Biochemist: The target is ZnuC, a zinc import ATP-binding protein from Urinicoccus.

Target sequence: MTALSIKNLTFSYGDQDLLRDLSMEVQKGDLALLLGENGSGKSTLLKCILGLLPYQGQIKIFDREVTKNMDLSSISYVPQQGDQINLSFPINVLEYVLLGLYQSFNFFKQPSRTNKARALDILEDLGLASLASQPVQTLSGGQRQRVFIAQALVKNPRLLILDEPTVGIDSHHLASFKELLAQLRGDRDLTILMVTHDPDFKNLPDAQVYMLSRGVLSHG

Starting minibinder: GREERERIIDEMIDKFEELVDEGKLNPEQQAELVVNILRSQEAKNEEEFEKYSQEFQDLVDEVEQ

The two are predicted to dock like this:
């Protein structure tokens, strides 16, 4: 069962071909790693997958064609930490995770205790329950990344896209992040696409590895 | 009381949804209004409730200027 299918994807900006005849498949429940240096086309590819850029070729997510106005309710995207929305006021961990439910159709029509219970359950699964009332700004980079993932998971997506998720995580906590990925894969309904320039993930077990270089994709 | 706070919270939610439908909020403003609604719902006492409901209204006033 295919979660993401990309066939002959080409994207050009002006006279520059930023993605050239790119094909890949991610099966339901798999972890796919897209490795590439900065400037290789990783961000451009993710924008195409999310329906934000016009492309030639075909992209399907769970057998549905990607379009500009597609329903994103089953897809969660975690941008690189530096690209997260900067909030000018202190926000605690529980509040931040609850923001992941705001876009749901009935968020304010549900009892607040129901939404809170969902957020607390996700925080417990990710080892963050004791931090629920802590300001997000006081967390380590590794803890913040887990909180960002918690927010992405609270709506129960089928596809999780992680954009450079280890930026801001020191090497001491990288093993913990790899363990988190294994835990997330234990959910047979969650498909993960992770984009990174960190070569330490090249040999991650049970992952489908793709290499992106100058807009051209190869199987790792 | 509780009934009055719930009525005010319902009014806050209605106003928030109106501003979203009108396209008047950037993502940070949406997050701040939502968090002030959540904090108002969880307020321990009238002082906290009034703080967060006023912060909501202040941002609404800023957006509607």

Structural biologist: All the structures and binding changes here are computed predictions, not measurements.

Biochemist: The starting binder is our first template. In its second helix, Ala31 touches the target's Leu99, and Val35 touches the target's Phe89 and Ile91. Would Ala31Lys with Val35Lys make it better?

Structural biologist: Probably not; it looks worse. Lys31 keeps Leu99 and reaches Tyr102, but Lys35 loses Ile91. Putting two charges against this greasy surface likely costs more than the new contact repays.

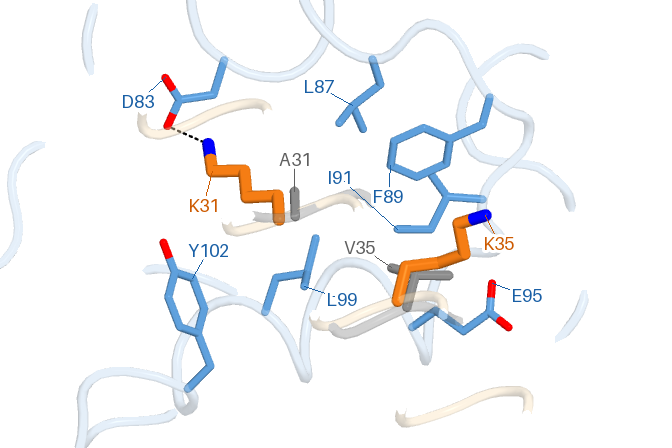
Ala31Lys and Val35Lys near target Phe89, Ile91, Leu99 and Tyr102, with old side chains gray, new ones orange and target residues blue. Throughout, dashed lines are the polar contacts of just the one model drawn; a bond that most other predictions lack is treated as absent in the text.

Biochemist: The binder's Glu32 rests on target Phe89, and its Glu42 forms a salt bridge with target Lys116. What's the verdict on Glu32Asn with Glu42Gln?

Structural biologist: Indifferent: no real change is predicted. Asn32 still meets Phe89, while Gln42 only grazes Lys116. That salt bridge may contribute little, perhaps because water competes for both charges.

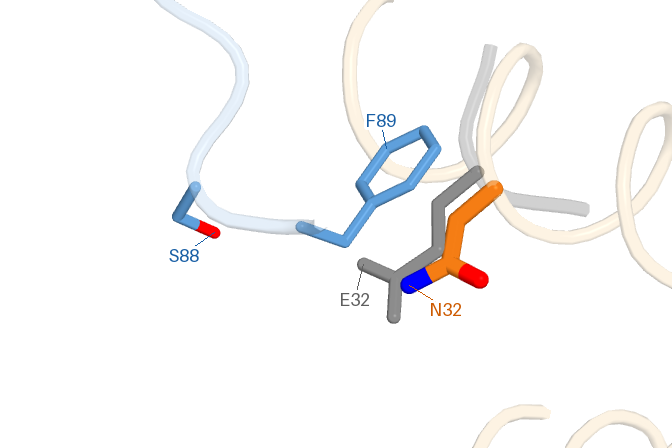
Glu32Asn beside target Ser88 and Phe89.

Biochemist: Gln30 hydrogen-bonds to the target's Tyr102. Arg39 hydrogen-bonds to the target backbone at Pro90 and forms a salt bridge with Glu95. How would binding shift with Gln30Arg and Arg39Asn?

Structural biologist: It would likely weaken sharply. This candidate has no reliable predicted placement on the target. Asparagine is short and neutral, so it probably cannot do both of arginine's jobs, though Arg30 may share the blame.

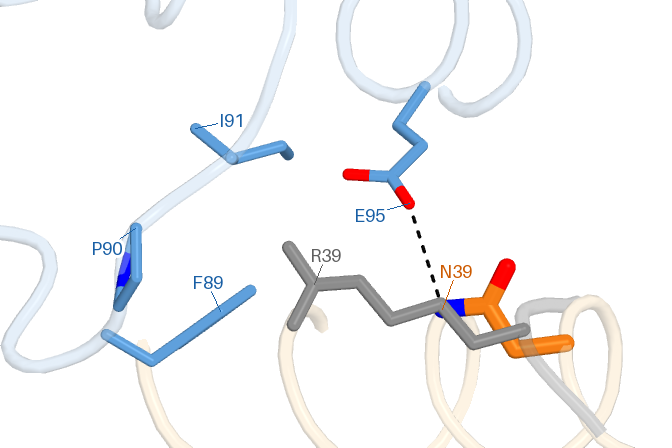
Arg39Asn near target Pro90 and Glu95.

Biochemist: Ile13, in the first helix, touches target Phe108. Glu28, in the second, lies against target Leu87 and hydrogen-bonds to the Ser88 backbone. Would Ile13Leu with Glu28Tyr improve things?

Structural biologist: Probably not; it looks much worse. Leu13 keeps Phe108, and Tyr28 lies against Asn86 and Leu87, but the hydrogen bond is gone. I suspect this target loop needs a polar partner for its backbone.

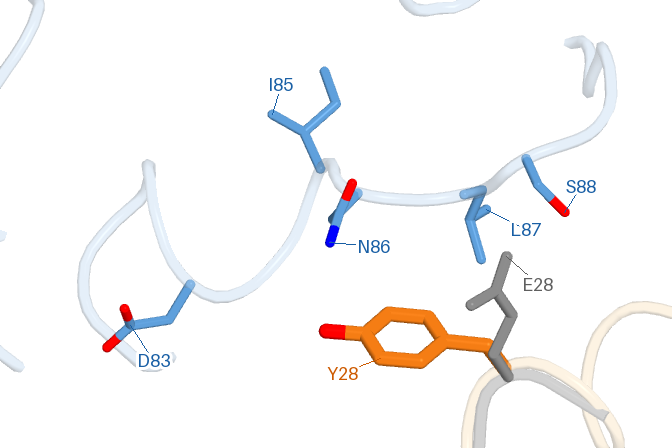
Glu28Tyr beside target Asn86, Leu87 and Ser88.

Biochemist: What's the verdict on Ile13Val with Arg39Met, changing the binder's contacts with Phe108 and with Pro90 and Glu95?

Structural biologist: Unfavorable: much weaker predicted binding, with no trustworthy bound arrangement. Methionine is long but offers neither a charge nor a hydrogen-bond donor, which may explain it. The smaller Val13 could also contribute.

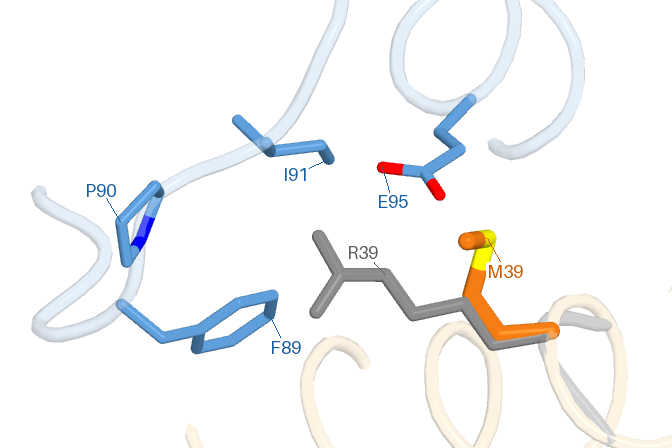
Arg39Met, overlaid on the template's pose, near target Pro90 and Glu95.

Biochemist: Glu17, in the first helix, just brushes target Phe108, and Glu32 rests on target Phe89. How would binding shift with Glu17Gln and Glu32Gln?

Structural biologist: It would probably strengthen, and this candidate becomes the template. Gln17 settles against Phe105, and Gln32 keeps Phe89. The target's Tyr102 gains the binder's Leu38, while losing Phe16 and the hydrogen bond from Gln30. Neutral amides may suit aromatic neighbours better than carboxylates do, but neither replacement can be credited alone.

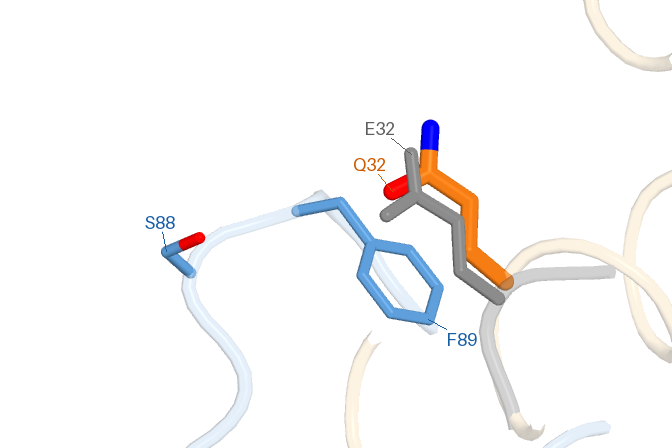
Glu32Gln beside target Ser88 and Phe89.

Biochemist: Val34 sits against the target's Leu99, Tyr102 and Phe108, and Glu42 pairs with its Lys116. Would Val34Ile with Glu42Asp make the binder better?

Structural biologist: Probably, yes, so both carry forward into the new template. Ile34 keeps the same partners, Asp42 keeps the salt bridge, and the binder's Val35 now also touches Glu95. Isoleucine's extra carbon plausibly fills this hydrophobic patch more snugly, though Asp42 may help too.

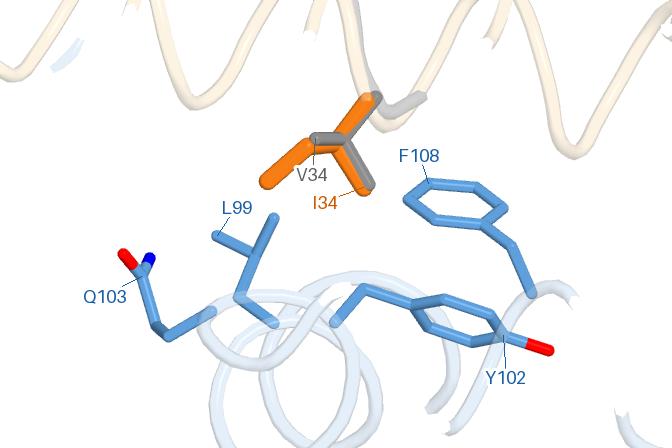
Val34Ile among target Leu99, Tyr102 and Phe108.

Biochemist: Val20, in the first helix, touches target Phe105, while Asn26, in a binder loop, has no lasting contact. What's the verdict on Val20Ala with Asn26Thr?

Structural biologist: Indifferent: predicted binding stays about level. Neither new residue engages the target. The binder's Ile13 picks up Phe105, perhaps compensating, while its Ala31 loses a contact with Phe89.

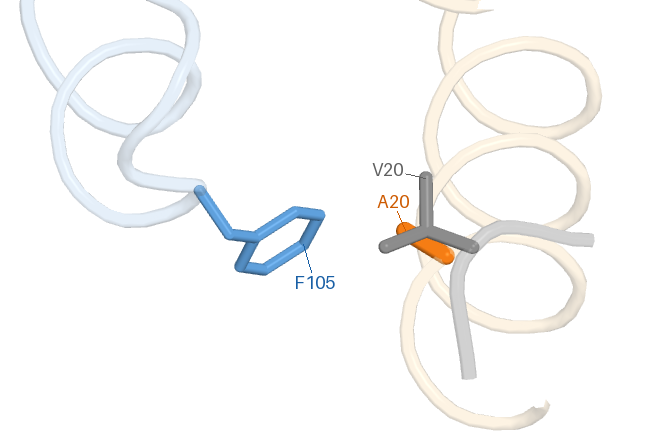
Val20Ala near target Phe105.

Biochemist: Gln30 now only skims target Gln103, and Arg39 still holds Pro90 and Glu95. How would binding shift with Gln30Phe and Arg39Phe?

Structural biologist: It would likely weaken greatly, and the prediction finds no convincing way to seat the binder. An aromatic ring cannot supply arginine's polar bonds, which seems the likeliest cause, although Phe30 adds bulk of its own.

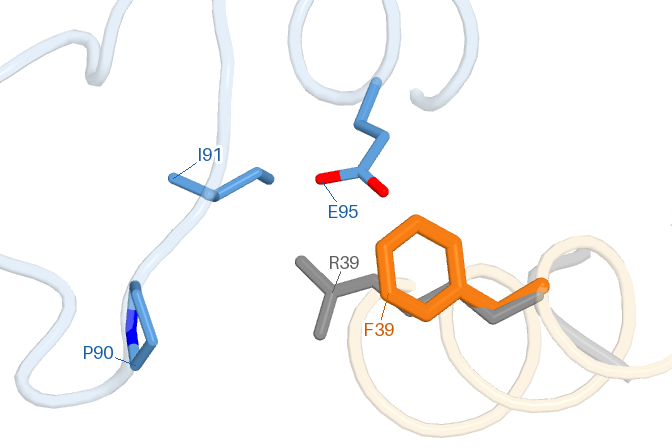
Arg39Phe, overlaid on the template's pose, near target Pro90 and Glu95.

Biochemist: Ile34 meets the target's Leu99, Tyr102 and Phe108, and Val35 meets its Phe89, Ile91 and Glu95. Would Ile34Glu with Val35Ile be an improvement?

Structural biologist: Probably not; it looks far worse. Both keep their neighbours, and Ile35 adds Leu99, but the binder's Ala31 loses Phe89 and its Leu38 loses Tyr102. Glu34 likely pays heavily for shedding water among hydrophobic side chains, so touching the same residues need not mean suiting them.

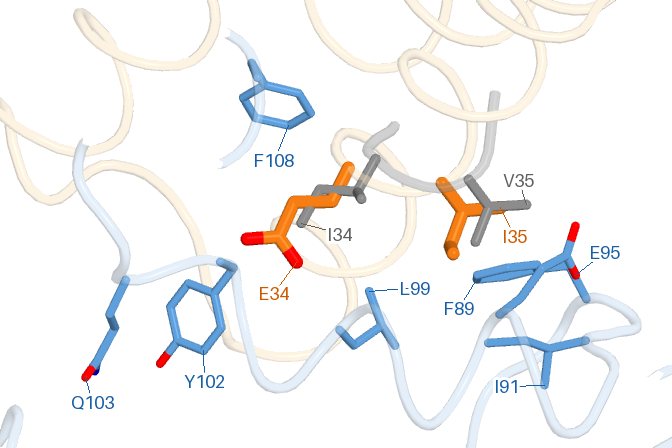
Ile34Glu and Val35Ile near target Phe89, Ile91, Leu99, Tyr102 and Phe108.

Biochemist: Glu64, in the third helix, makes no steady contact, and Val20 touches target Phe105. What's the verdict on Val20Ala with Glu64Leu?

Structural biologist: Indifferent: no real change is expected. Ala20 lets go of Phe105, Leu64 finds no partner, and the binder's Val35 slips off Glu95. With alanine tolerated twice, the contact from Val20 looks dispensable.

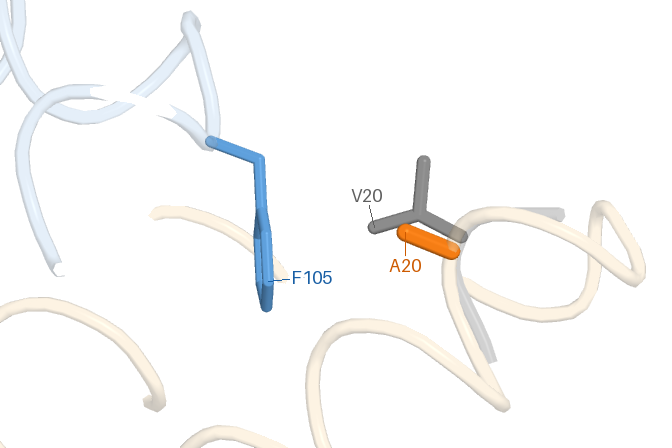
Val20Ala beside target Phe105.

Biochemist: Phe16 lies against the target's Phe105 and Phe108, and Leu38 against its Leu98 and Tyr102. How would binding shift with Phe16Ile and Leu38Val?

Structural biologist: It would probably not shift. Ile16 keeps only Phe105, Val38 keeps only Tyr102, and the binder's Ile34 loses Phe108. Both replacements remain hydrophobic, but the contacts don't explain why these losses cost so little.

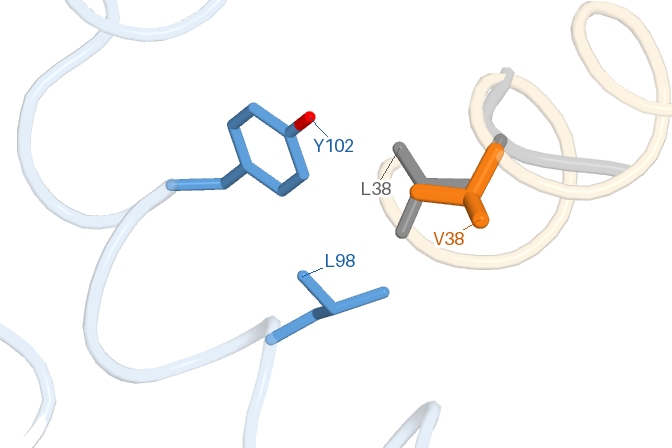
Leu38Val near target Leu98 and Tyr102.

Biochemist: Glu28 now touches target Leu87 and Phe89 and hydrogen-bonds to both the backbone and side chain of Ser88. Ile34 meets Leu99, Tyr102 and Phe108. Would Glu28Val with Ile34Leu help?

Structural biologist: Probably not; it looks worse. Leu34 keeps its partners, but Val28 retains only Phe89, and the binder's Val35 loses Glu95. The missing bonds to Ser88 are the likeliest cause, though leucine's different branching could matter.

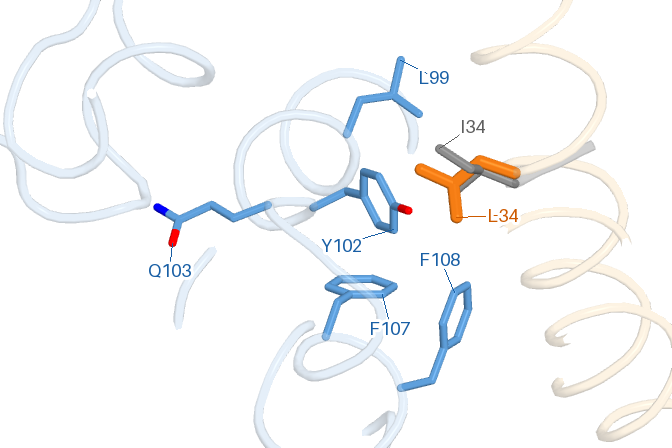
Ile34Leu among target Leu99, Tyr102 and Phe108.

Biochemist: Asn36 has no regular partner on the target, and Asp42 pairs with its Lys116. What's the verdict on Asn36Leu with Asp42Glu?

Structural biologist: Indifferent: predicted binding is essentially unchanged. Leu36 stays out of contact, and Glu42 makes the same salt bridge. Either acid seems to serve, which hints that the earlier gain came mainly from Ile34.

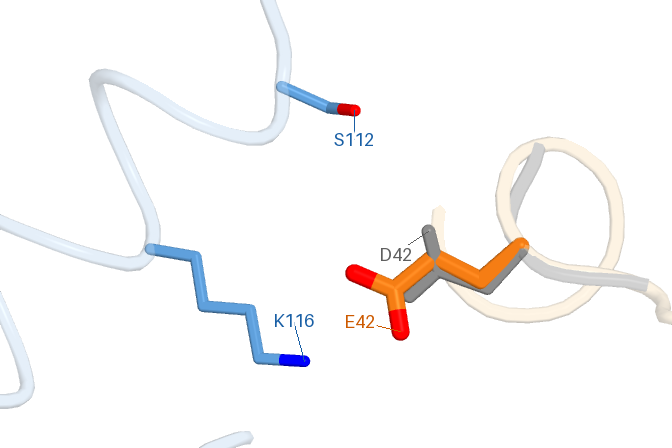
Asp42Glu near target Ser112 and Lys116.

Biochemist: Gln17 rests on target Phe105, and Arg39 bonds to target Pro90 and Glu95. How would binding shift with Gln17Met and Arg39Glu?

Structural biologist: It would likely weaken drastically. Glu39 sits close to Glu95, presumably turning attraction into repulsion, and Met17 only grazes Phe108. The binder moves: Phe16 gains Tyr102, Leu38 gains Phe107 and Asp42 hydrogen-bonds to Ser112, but Pro27 leaves Ile85, and Glu28 loses Leu87 and the Ser88 backbone.

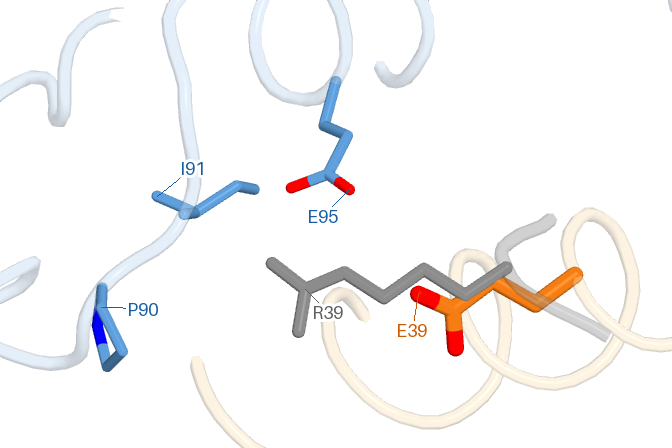
Arg39Glu near target Pro90 and Glu95.

Biochemist: Glu28 holds the target's Leu87, Ser88 and Phe89, and Ala31 touches its Phe89 and Leu99. Would Glu28Val with Ala31Val make the binder better?

Structural biologist: Probably not; it looks much worse. Val28 merely brushes Ile85 and Leu87, and Val31 trades Phe89 for Leu87 while keeping Leu99. The binder's Pro27 loses Ile85, and its Val35 loses Glu95. The drop exceeds that of the other Val28 candidate, so Val31 may crowd a tight spot.

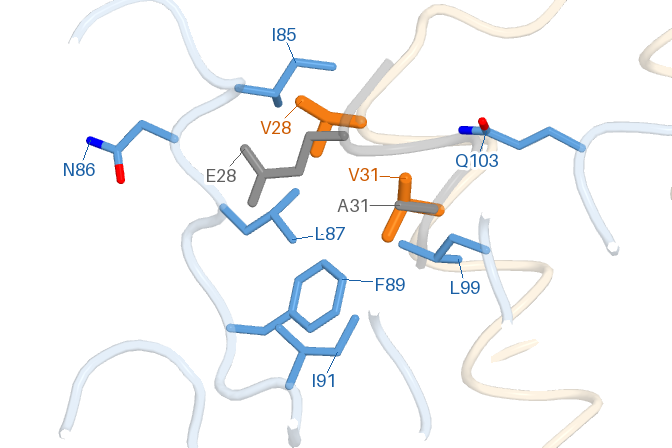
Glu28Val and Ala31Val near target Ile85, Leu87, Phe89 and Leu99.

Biochemist: Which design comes out best overall?

Structural biologist: The template carrying Glu17Gln, Glu32Gln, Val34Ile and Glu42Asp. It is predicted to bind far better than the start, with a confidently modelled interface.

Final sequence: GREERERIIDEMIDKFQELVDEGKLNPEQQAQLIVNILRSQDAKNEEEFEKYSQEFQDLVDEVEQ

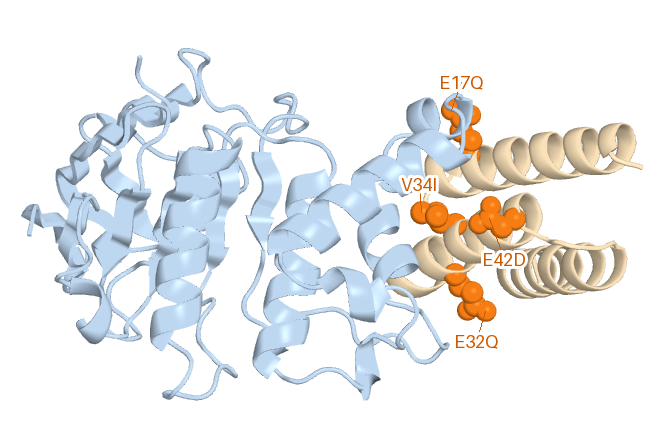
The final complex, with the target pale blue, the binder pale orange and side chains that differ from the start as orange spheres.

Biochemist: So what does this target want from a binder?

Structural biologist: The predictions favor a hydrophobic face on the binder's second helix, flanked by polar anchors. That means a small Ala31, Ile34 against the target's Leu99, Tyr102 and Phe108, and a nonpolar Val35 against its Phe89 and Ile91. The anchors are Glu28, hydrogen-bonding to target Ser88, and Arg39, linking target Pro90 and Glu95. Every candidate replacing either is predicted to bind worse, though each carries a second replacement.

Neutral glutamines at binder positions 17 and 32 are favored as a pair beside target Phe105 and Phe89. Positions 16, 20 and 38 appear to tolerate smaller hydrophobic residues, and 42 takes either acid or glutamine. The predictions argue against charges in the hydrophobic face, extra bulk at 31, an acid facing target Glu95, and trading either anchor for a greasy side chain.